The target is an XRE family transcriptional regulator from Lactobacillaceae, possibly a single domain of it. The site is a mostly helical surface with short connecting loops, and the binder is an antibody Fv.

Target sequence: MVAITINQSYLDRVGRLIGDIYAAQMKEKEVYEYLGVSKTTWMNVKSGLAGQNTINRVLNGAETYVAGVLNERRKQIN

Starting design: VH: QVQLVQSGAEVKKPGASVKVSCKASGYTFTGYSIHWVRQAPGQGLEWMGYIIPLDGDAKYNEKFKGKATMTSDTSASTAYMELSSLRSDDTAVYYCARYGKYDPGDKEYWGQGTTVTVSS VL: DIVMTQSPSTLSASVGDRVTITCKASQSIYNVLAWYQQKPGKAPKLLISDATRLQSGVPSRFSGSGSGTEFTLTISSLQPDDFATYFCQQLRKIPRTFGQGTKLEIK

The predicted pose of the binder on its target:
């Protein structure tokens, strides 16, 4: 397994995703179960301790899913 | 190019067990979960759970806990589902599927199905 | 478990008709719904994800709409190839339940 170099851009991306999960009133478990990803892999992705292909797939999938839910919740509120 | 090829049909007596295989090719096996779906004759689809080949963890529909055991062998790029204590109402077609990660280019693939028949 | 209820259970229609299949969820699933087509002896085929996102290679006559608890699949002009059974599936929560199916028959 080859971990990526953690930098401020990566930390910002993960932070935005976690913030969006919270704003969507979701639990992280709902996200990684939707993606079919284990808790361990999820934690490794957040910490930059996963391979690049795993990180790309998990973050892209999570961002897409959470953005969809967040957008849908805004419609229901307004 | 992505393929999921399942093992052949099985005829079993009540009380026996069966192990259905789902061999994956054309992609990195540990990159995706494998889901299992059953369909009894003339009935709808029923989601059973998934196996995560990367670390061997599985999530089950509570209905099938104790009935189904999902495993994988990463060296063989193969997922398995074992059904125990078979009853006649376990007669169904069992599908494996690789769900997409919902990117525009990330497709979903299904095995051809495995018919399991349980009869006395 | 989130119960998915489809209507109608059977639908008879002619080539060229506009047909609509409805799926109701027992609780909000936001837009986290997929539509499948299944022909006899074949695995299901994903048509639409996220309630409205048409899959590549699926004809544009298929469309999905809805959010929250009510969803529809529409075929704008029915073709002979569309004779099949259709299922919705919610993917918000485990277990990822399917609707009971709608059999679309050519009149």
């Amino acid at each position: 397994m080859v971990a990526i170099t953690i930098n401020q851009s990566y930390l910002d991306r993960v932070g935005r995703l976690i913030g969006d999960i919270y704003a969507a009133q979701m639990k992280e478990k709902e996200v990684y179960e939707y993606l079919g990803v284990s808790k361990t892999t999820w934690m490794n992705v957040k910490s930059g301790l996963a391979g690049q292909n795993t990180i790309n797939r998990v973050l892209n999938g999570a961002e897409t899913y959470v953005a969809g839910v967040l957008n849908e919740r805004r419609k229901q509120i307004n | 190019q992505v393929q999921l090829v399942q093992s052949g049909a099985e005829v079993k007596k009540p009380g026996a067990s069966v192990k259905v295989s789902c061999k994956a090719s054309g992609y990195t096996f540990t990159g995706y979960s494998i889901h299992w779906v059953r369909q009894a004759p003339g009935q709808g689809l029923e989601w059973m759970g998934y196996i995560i080949p990367l670390d061997g963890d599985a999530k089950y529909n509570e209905k099938f806990k104790g009935k189904a055991t999902m495993t994988s062998d990463t060296s063989a790029s193969t997922a398995y589902m074992e059904l125990s204590s078979l009853r006649s109402d376990d007669t169904a077609v069992y599908y494996c599927a690789r769900y997409g990660k919902y990117d525009p280019g990330d497709k979903e693939y299904w095995g051809q199905g495995t018919t399991v028949t349980v009869s006395s | 478990d989130i119960v998915m209820t489809q209507s109608p259970s059977t639908l008879s229609a002619s080539v060229g008709d506009r047909v609509t299949i409805t799926c109701k969820a027992s609780q909000s699933i936001y837009n986290v719904l997929a539509w499948y087509q299944q022909k006899p002896g074949k695995a299901p085929k994903l048509l639409i994800s996220d309630a409205t996102r048409l899959q590549s290679g699926v004809p544009s006559r298929f469309s999905g709409s809805g959010s929250g608890t009510e969803f529809t699949l529409t075929i704008s002009s029915l073709q002979p190839d569309d004779f099949a059974t259709y299922f919705c599936q919610q993917l918000r929560k485990i277990p990822r339940t399917f609707g009971q199916g709608t059999k679309l028959e050519i009149k």

Every structure and binding outcome here is computed, and none is measured. Numbering runs sequentially along each chain. Binder residues are marked VH or VL, and unmarked residues belong to the target.

## Candidate 1

In CDR-H2, VH D55 hydrogen-bonds to S38, while VH A58 has no steady contact. Does VH D55L/A58T weaken or strengthen binding to the target?

It weakens predicted binding greatly, and the start remains the running best. No reliable pose emerges. Leucine cannot supply that hydrogen bond, a plausible cost, though neither swap is tested alone.

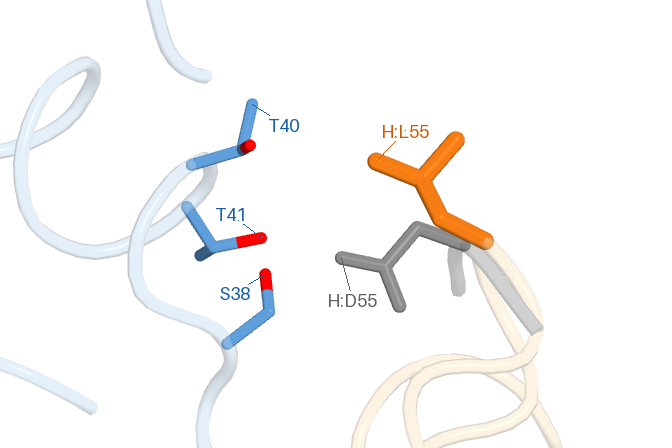
VH D55L laid onto the earlier pose near S38, T40 and T41, with the old side chain gray, the new one orange and target residues blue. Here and below, any dashes link polar atoms that lie close in one sampled model; a bond that most other predictions lack is treated as absent in the text.

## Candidate 2

VL Y30, in CDR-L1, rests against V69 and R73. Does VL Y30G improve binding?

No, predicted binding is worse, so the tyrosine stays. The pose is uncertain, but glycine has no side chain and presumably leaves that helical patch uncovered.

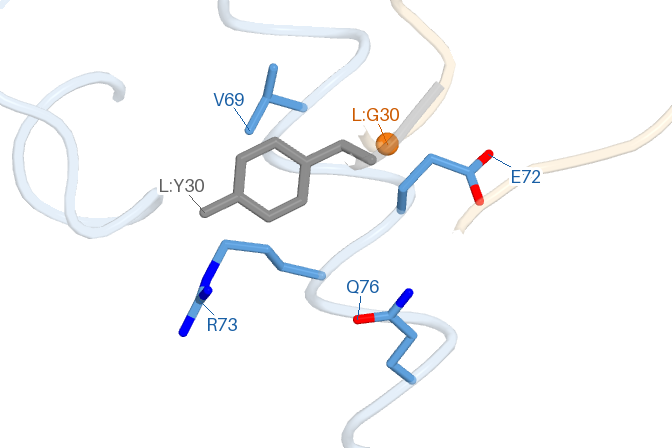
VL Y30G with V69, E72, R73 and Q76.

## Candidate 3

In CDR-H3, VH K101 grazes R57 and G61, and VH D103 grazes N60. What is the verdict on VH K101N/D103E?

Highly beneficial in the prediction, and this becomes the running best. The asparagine only brushes L35 and G61, and the glutamate N60, so contacts explain little. Removing a positive charge near R57 might help in this version of the loop, but the two swaps cannot be separated.

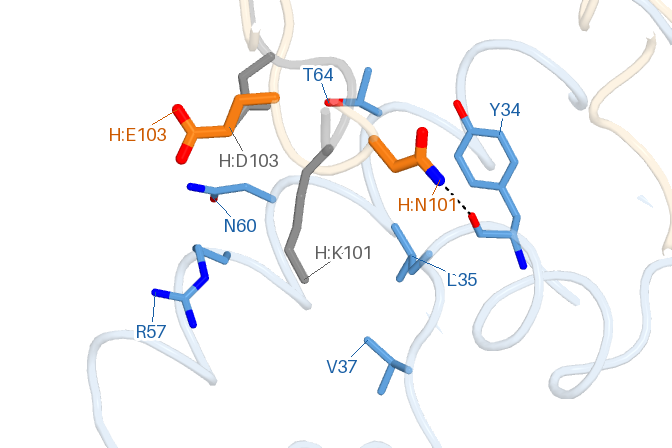
VH K101N/D103E with L35, R57, N60 and their neighbors.

## Candidate 4

VH D55 now hydrogen-bonds to S38 and T41, and VH K59 forms a salt bridge with E33. VH N101 skims L35 and G61, and VH Y102 skims G61. Does VH D55T/K59H/N101W/Y102F hurt or help?

It hurts predicted binding badly and is dropped. Both new aromatics in CDR-H3 lie against Y34, and the phenylalanine adds L35 and a backbone hydrogen bond with G61. However, the salt bridge and the bonds to S38 and T41 disappear, losses that may outweigh the packing.

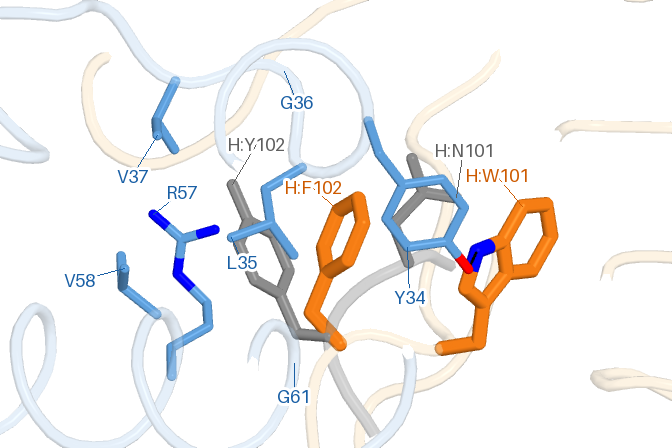
VH N101W/Y102F with Y34, L35, R57 and G61.

## Candidate 5

VL N31 sits against E72. Does VL N31K weaken or strengthen binding?

It weakens modelled binding, so the asparagine stays. Lysine still lies against E72 but forms no salt bridge, and the contacts leave the loss unexplained. A nearby opposite charge does not guarantee a gain.

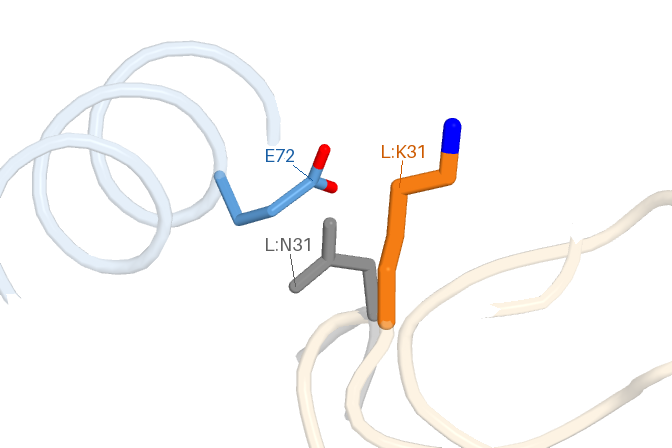
VL N31K beside E72.

## Candidate 6

The backbone of VH G31 hydrogen-bonds to R57, VH L54 brushes T41 and T54, VH D55 bonds to S38 and T41, and VL N31 meets E72. Does VH G31D/L54E/D55Y with VL N31R improve binding?

No, predicted binding is far worse, and the set is discarded. Yet VH D31 forms a salt bridge with R57, VL R31 forms one with E72, VH E54 bonds to T41, and VH Y55 covers T40 and T41 while bonding to N44. Losing the aspartate at VH 55, or bringing arginine near the positive K75, may cost more than all of this provides.

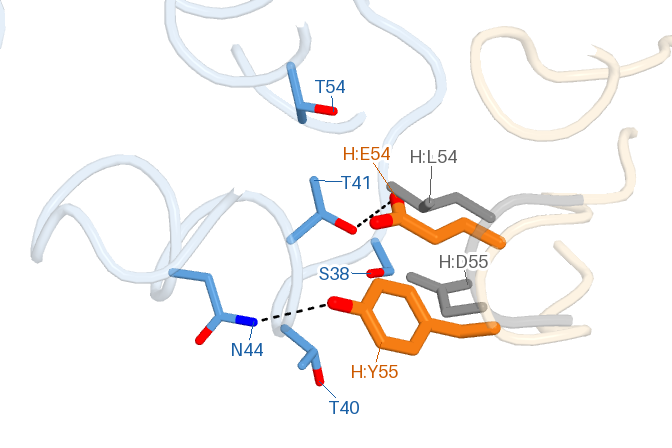
VH L54E/D55Y with S38, T40, T41, N44 and T54.

## Candidate 7

Now take one of those swaps alone, at the CDR-H1 glycine whose backbone bonds to R57. What is the verdict on VH G31D?

Beneficial, by the computation, and it joins the running best. Aspartate keeps the backbone bond, packs against R57 and hydrogen-bonds to N53. The gain probably comes from having a side chain to meet the target. A losing combination can evidently conceal a useful swap.

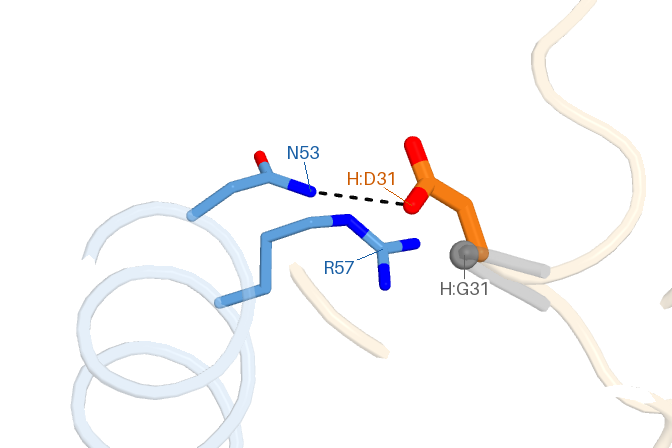
VH G31D with N53 and R57.

## Candidate 8

In the running best, VH Y102 lies against L35, V37 and R57 and hydrogen-bonds to the backbones of L35 and G61. Does VH Y102P hurt or help?

Neither: predicted binding is about the same, and the running best stands. Proline gives up those bonds but nestles among Y34, L35, G61 and T64. Its compact nonpolar packing may offset the loss.

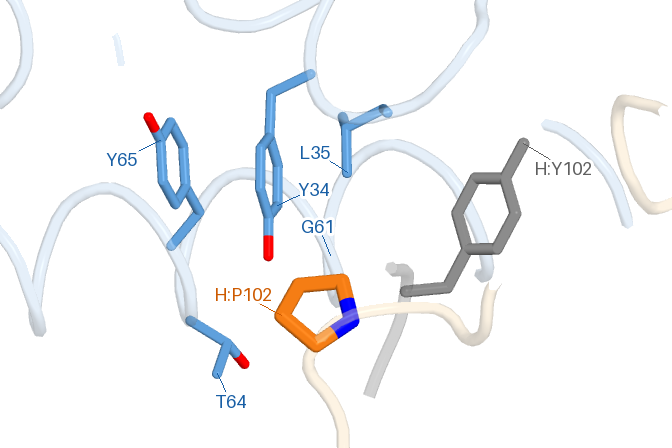
VH Y102P with Y34, L35, G61 and T64, the old binder laid onto the new pose.

## Candidate 9

VH I52 lies across the target loop of G36, V37 and S38. Does VH I52D weaken or strengthen binding?

It sharply weakens computed binding, so isoleucine stays. Aspartate touches V37 and bonds to T41 and the S38 backbone, but VH D31, VH Y50 and VH D55 each lose a hydrogen bond. A charge in this close-packed spot probably pays to shed water and unsettles its neighbors.

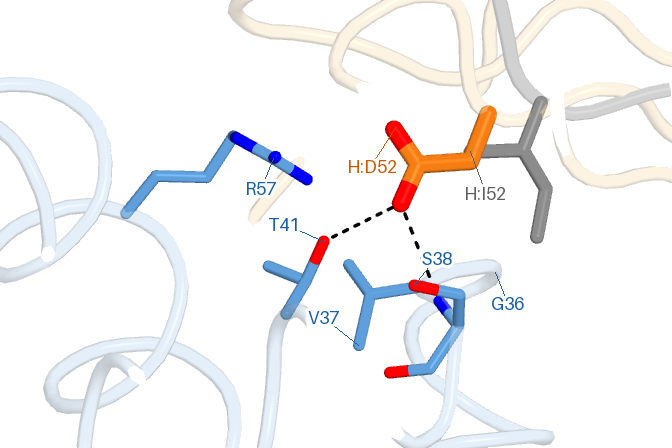
VH I52D with G36, V37, S38 and T41.

## Candidate 10

Neither VH Y99 nor VH G100 makes steady contact with the target. Does VH Y99F/G100K improve binding?

No, it is predicted to make binding much worse, and the pair is set aside. The new residues make no steady contact either, but VH N101 loses its bond to the Y34 backbone and VH Y102 shifts from L35 toward Y34 and T64. This suggests an indirect effect through the shape of CDR-H3.

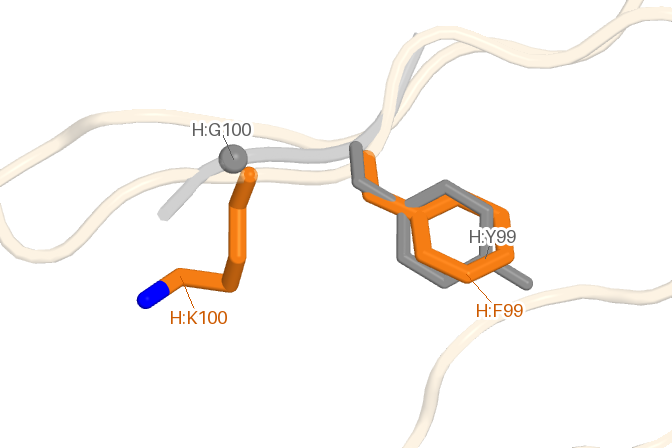
VH Y99F/G100K, with no target residue close enough to draw.

## Candidate 11

VH I52 covers G36 through S38, while VH Y102 engages L35, V37, R57 and G61. What is the verdict on VH I52N/Y102D?

Severely detrimental in the prediction, so neither swap is kept. There is no trustworthy pose to inspect, but putting small polar side chains at two packing positions probably strips away nonpolar contact.

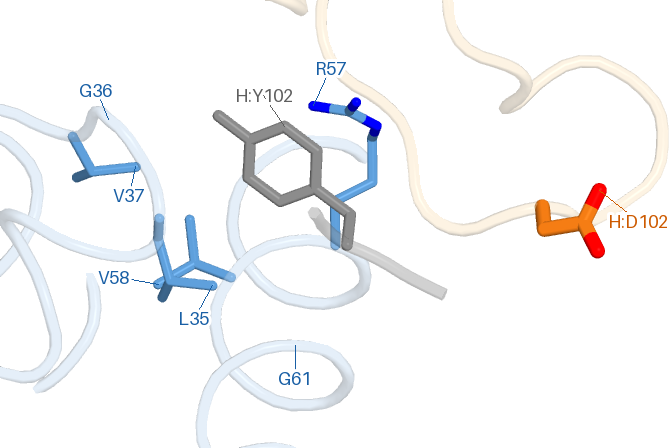
VH Y102D laid onto the earlier pose near L35, V37, R57 and G61.

## Candidate 12

VH G100 has no steady contact, VH N101 bonds to the Y34 backbone, and VH Y102 engages L35, V37, R57 and G61. VL R96 bonds to the backbones of E33 and Y34. Does VH G100K/N101K/Y102P with VL R96Y hurt or help?

It helps predicted binding, and all four swaps enter the running best. Proline fits against Y34, L35, T64 and Y65, and VL Y96 preserves the backbone bonds. VH E103 gains a bond to the G61 backbone, and VL Y30 reaches Q25 and M26.

Notice that VH K100, still without steady contact, was part of a losing pair, and that VH K101 returns a positive charge beside R57. Proline alone was neutral. The swaps may seat the loops better together, but none can claim the credit.

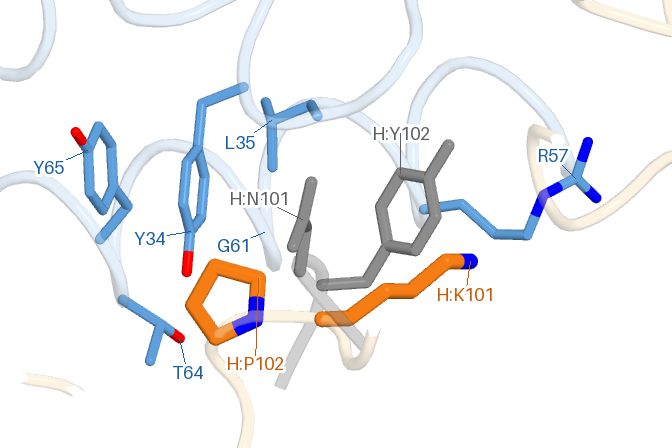
VH N101K/Y102P with Y34, L35, R57, T64 and Y65, the old binder laid onto the new pose.

## Candidate 13

VH D31 now both packs against R57 and forms a salt bridge with it. Does VH D31Q weaken or strengthen binding?

Neither; modelled binding is steady, and aspartate is retained. Glutamine loses the salt bridge but keeps the packing, suggesting that contact matters more here than charge.

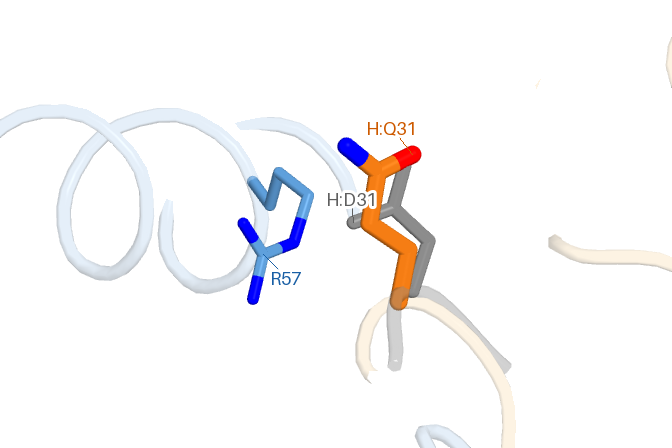
VH D31Q beside R57.

## Candidate 14

VH D55 bonds to S38 and T41, and VL L91, in CDR-L3, leans on Y34. Does VH D55S with VL L91F improve binding?

No, predicted binding is worse, and both are left behind. Serine scarcely reaches S38, while phenylalanine still meets Y34. The lost hydrogen bonds, the bulkier ring or both could be responsible.

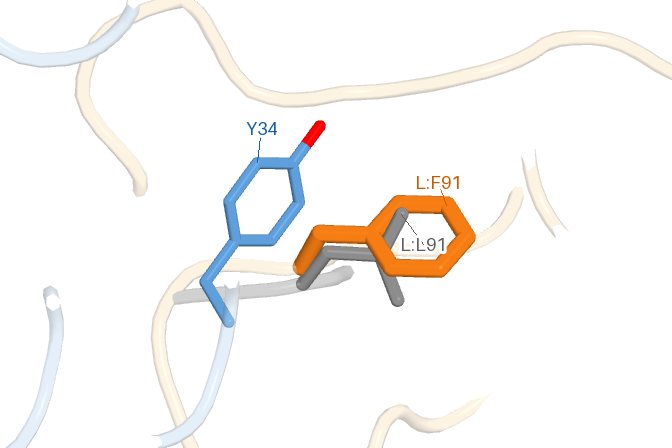
VL L91F beside Y34.

## Candidate 15

VH S33 grazes G36, and VH P104 grazes T64. VH Y50 covers G36 and bonds to the E33 backbone, while VL Y30 contacts Q25, M26, E30 and V69. What is the verdict on VH S33N/Y50K/P104Y with VL Y30Q?

Strongly detrimental, as computed, and the running best is unchanged. No dependable pose is found. Losing two well-connected tyrosines is a likely cause, although the other swaps may contribute.

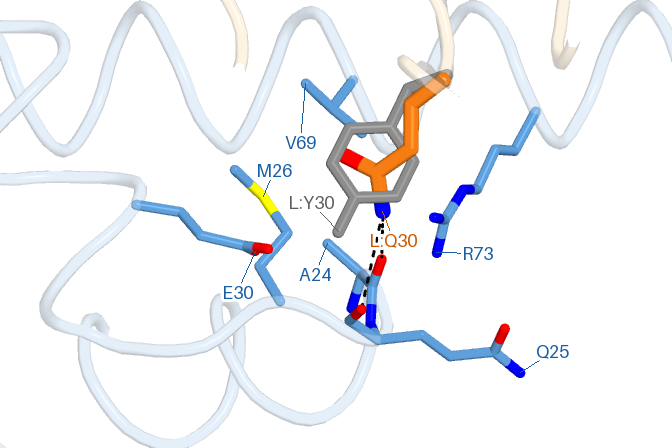
VL Y30Q with Q25, M26, E30 and V69.

## Candidate 16

Return to VL L91 and its contact with Y34. Does VL L91Y hurt or help?

It hurts predicted binding greatly, so leucine stays. Tyrosine also packs against Y34, so the contacts do not explain the drop. An aromatic ring may fit this space poorly, which would agree with the candidate carrying phenylalanine here.

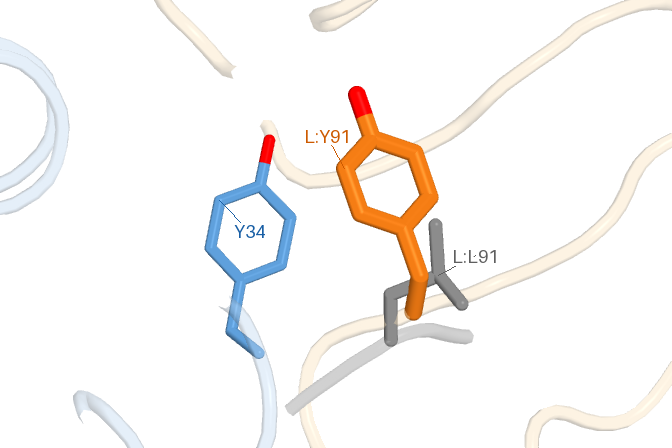
VL L91Y beside Y34.

## What the target wants

The best design overall is candidate 12, predicted to bind far better than the start. It carries VH G31D/G100K/Y102P/D103E and VL R96Y, with VH 101 back at its starting lysine.

Final design: VH: QVQLVQSGAEVKKPGASVKVSCKASGYTFTDYSIHWVRQAPGQGLEWMGYIIPLDGDAKYNEKFKGKATMTSDTSASTAYMELSSLRSDDTAVYYCARYKKPEPGDKEYWGQGTTVTVSS VL: DIVMTQSPSTLSASVGDRVTITCKASQSIYNVLAWYQQKPGKAPKLLISDATRLQSGVPSRFSGSGSGTEFTLTISSLQPDDFATYFCQQLRKIPYTFGQGTKLEIK

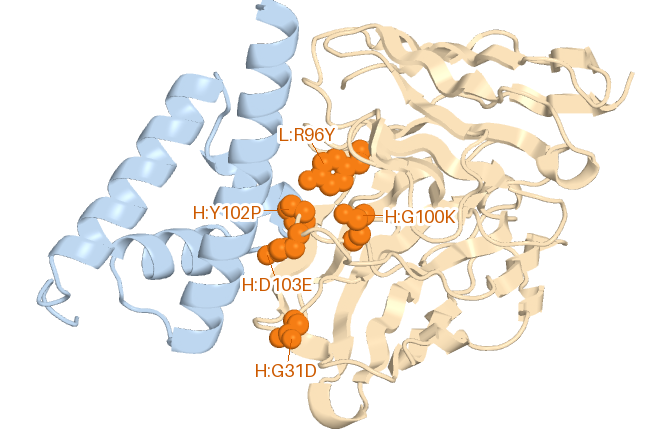
The whole final complex, with the target pale blue, the binder pale orange and side chains that differ from the start as orange spheres.

The predictions favor compact nonpolar packing along the target stretch from Y34 to S38: isoleucine at VH 52, leucine at VL 91 and, alongside its companion swaps, proline at VH 102. Tyrosines at VH 50 and VL 96 supply hydrogen bonds to the target backbone at E33 and Y34.

Around that center, they favor aspartate at VH 55 for S38 and T41, tyrosine at VL 30 against V69, and a side chain at VH 31, such as aspartate or glutamine, that lies against R57.

They disfavor a charged or polar residue at VH 52, aromatic bulk at VL 91, a positive charge at VL 31, and removal of VH D55 or VL Y30, though several of these warnings rest on combined swaps. CDR-H3 is best judged as a whole, since the same swap can appear in both a predicted loss and a predicted gain.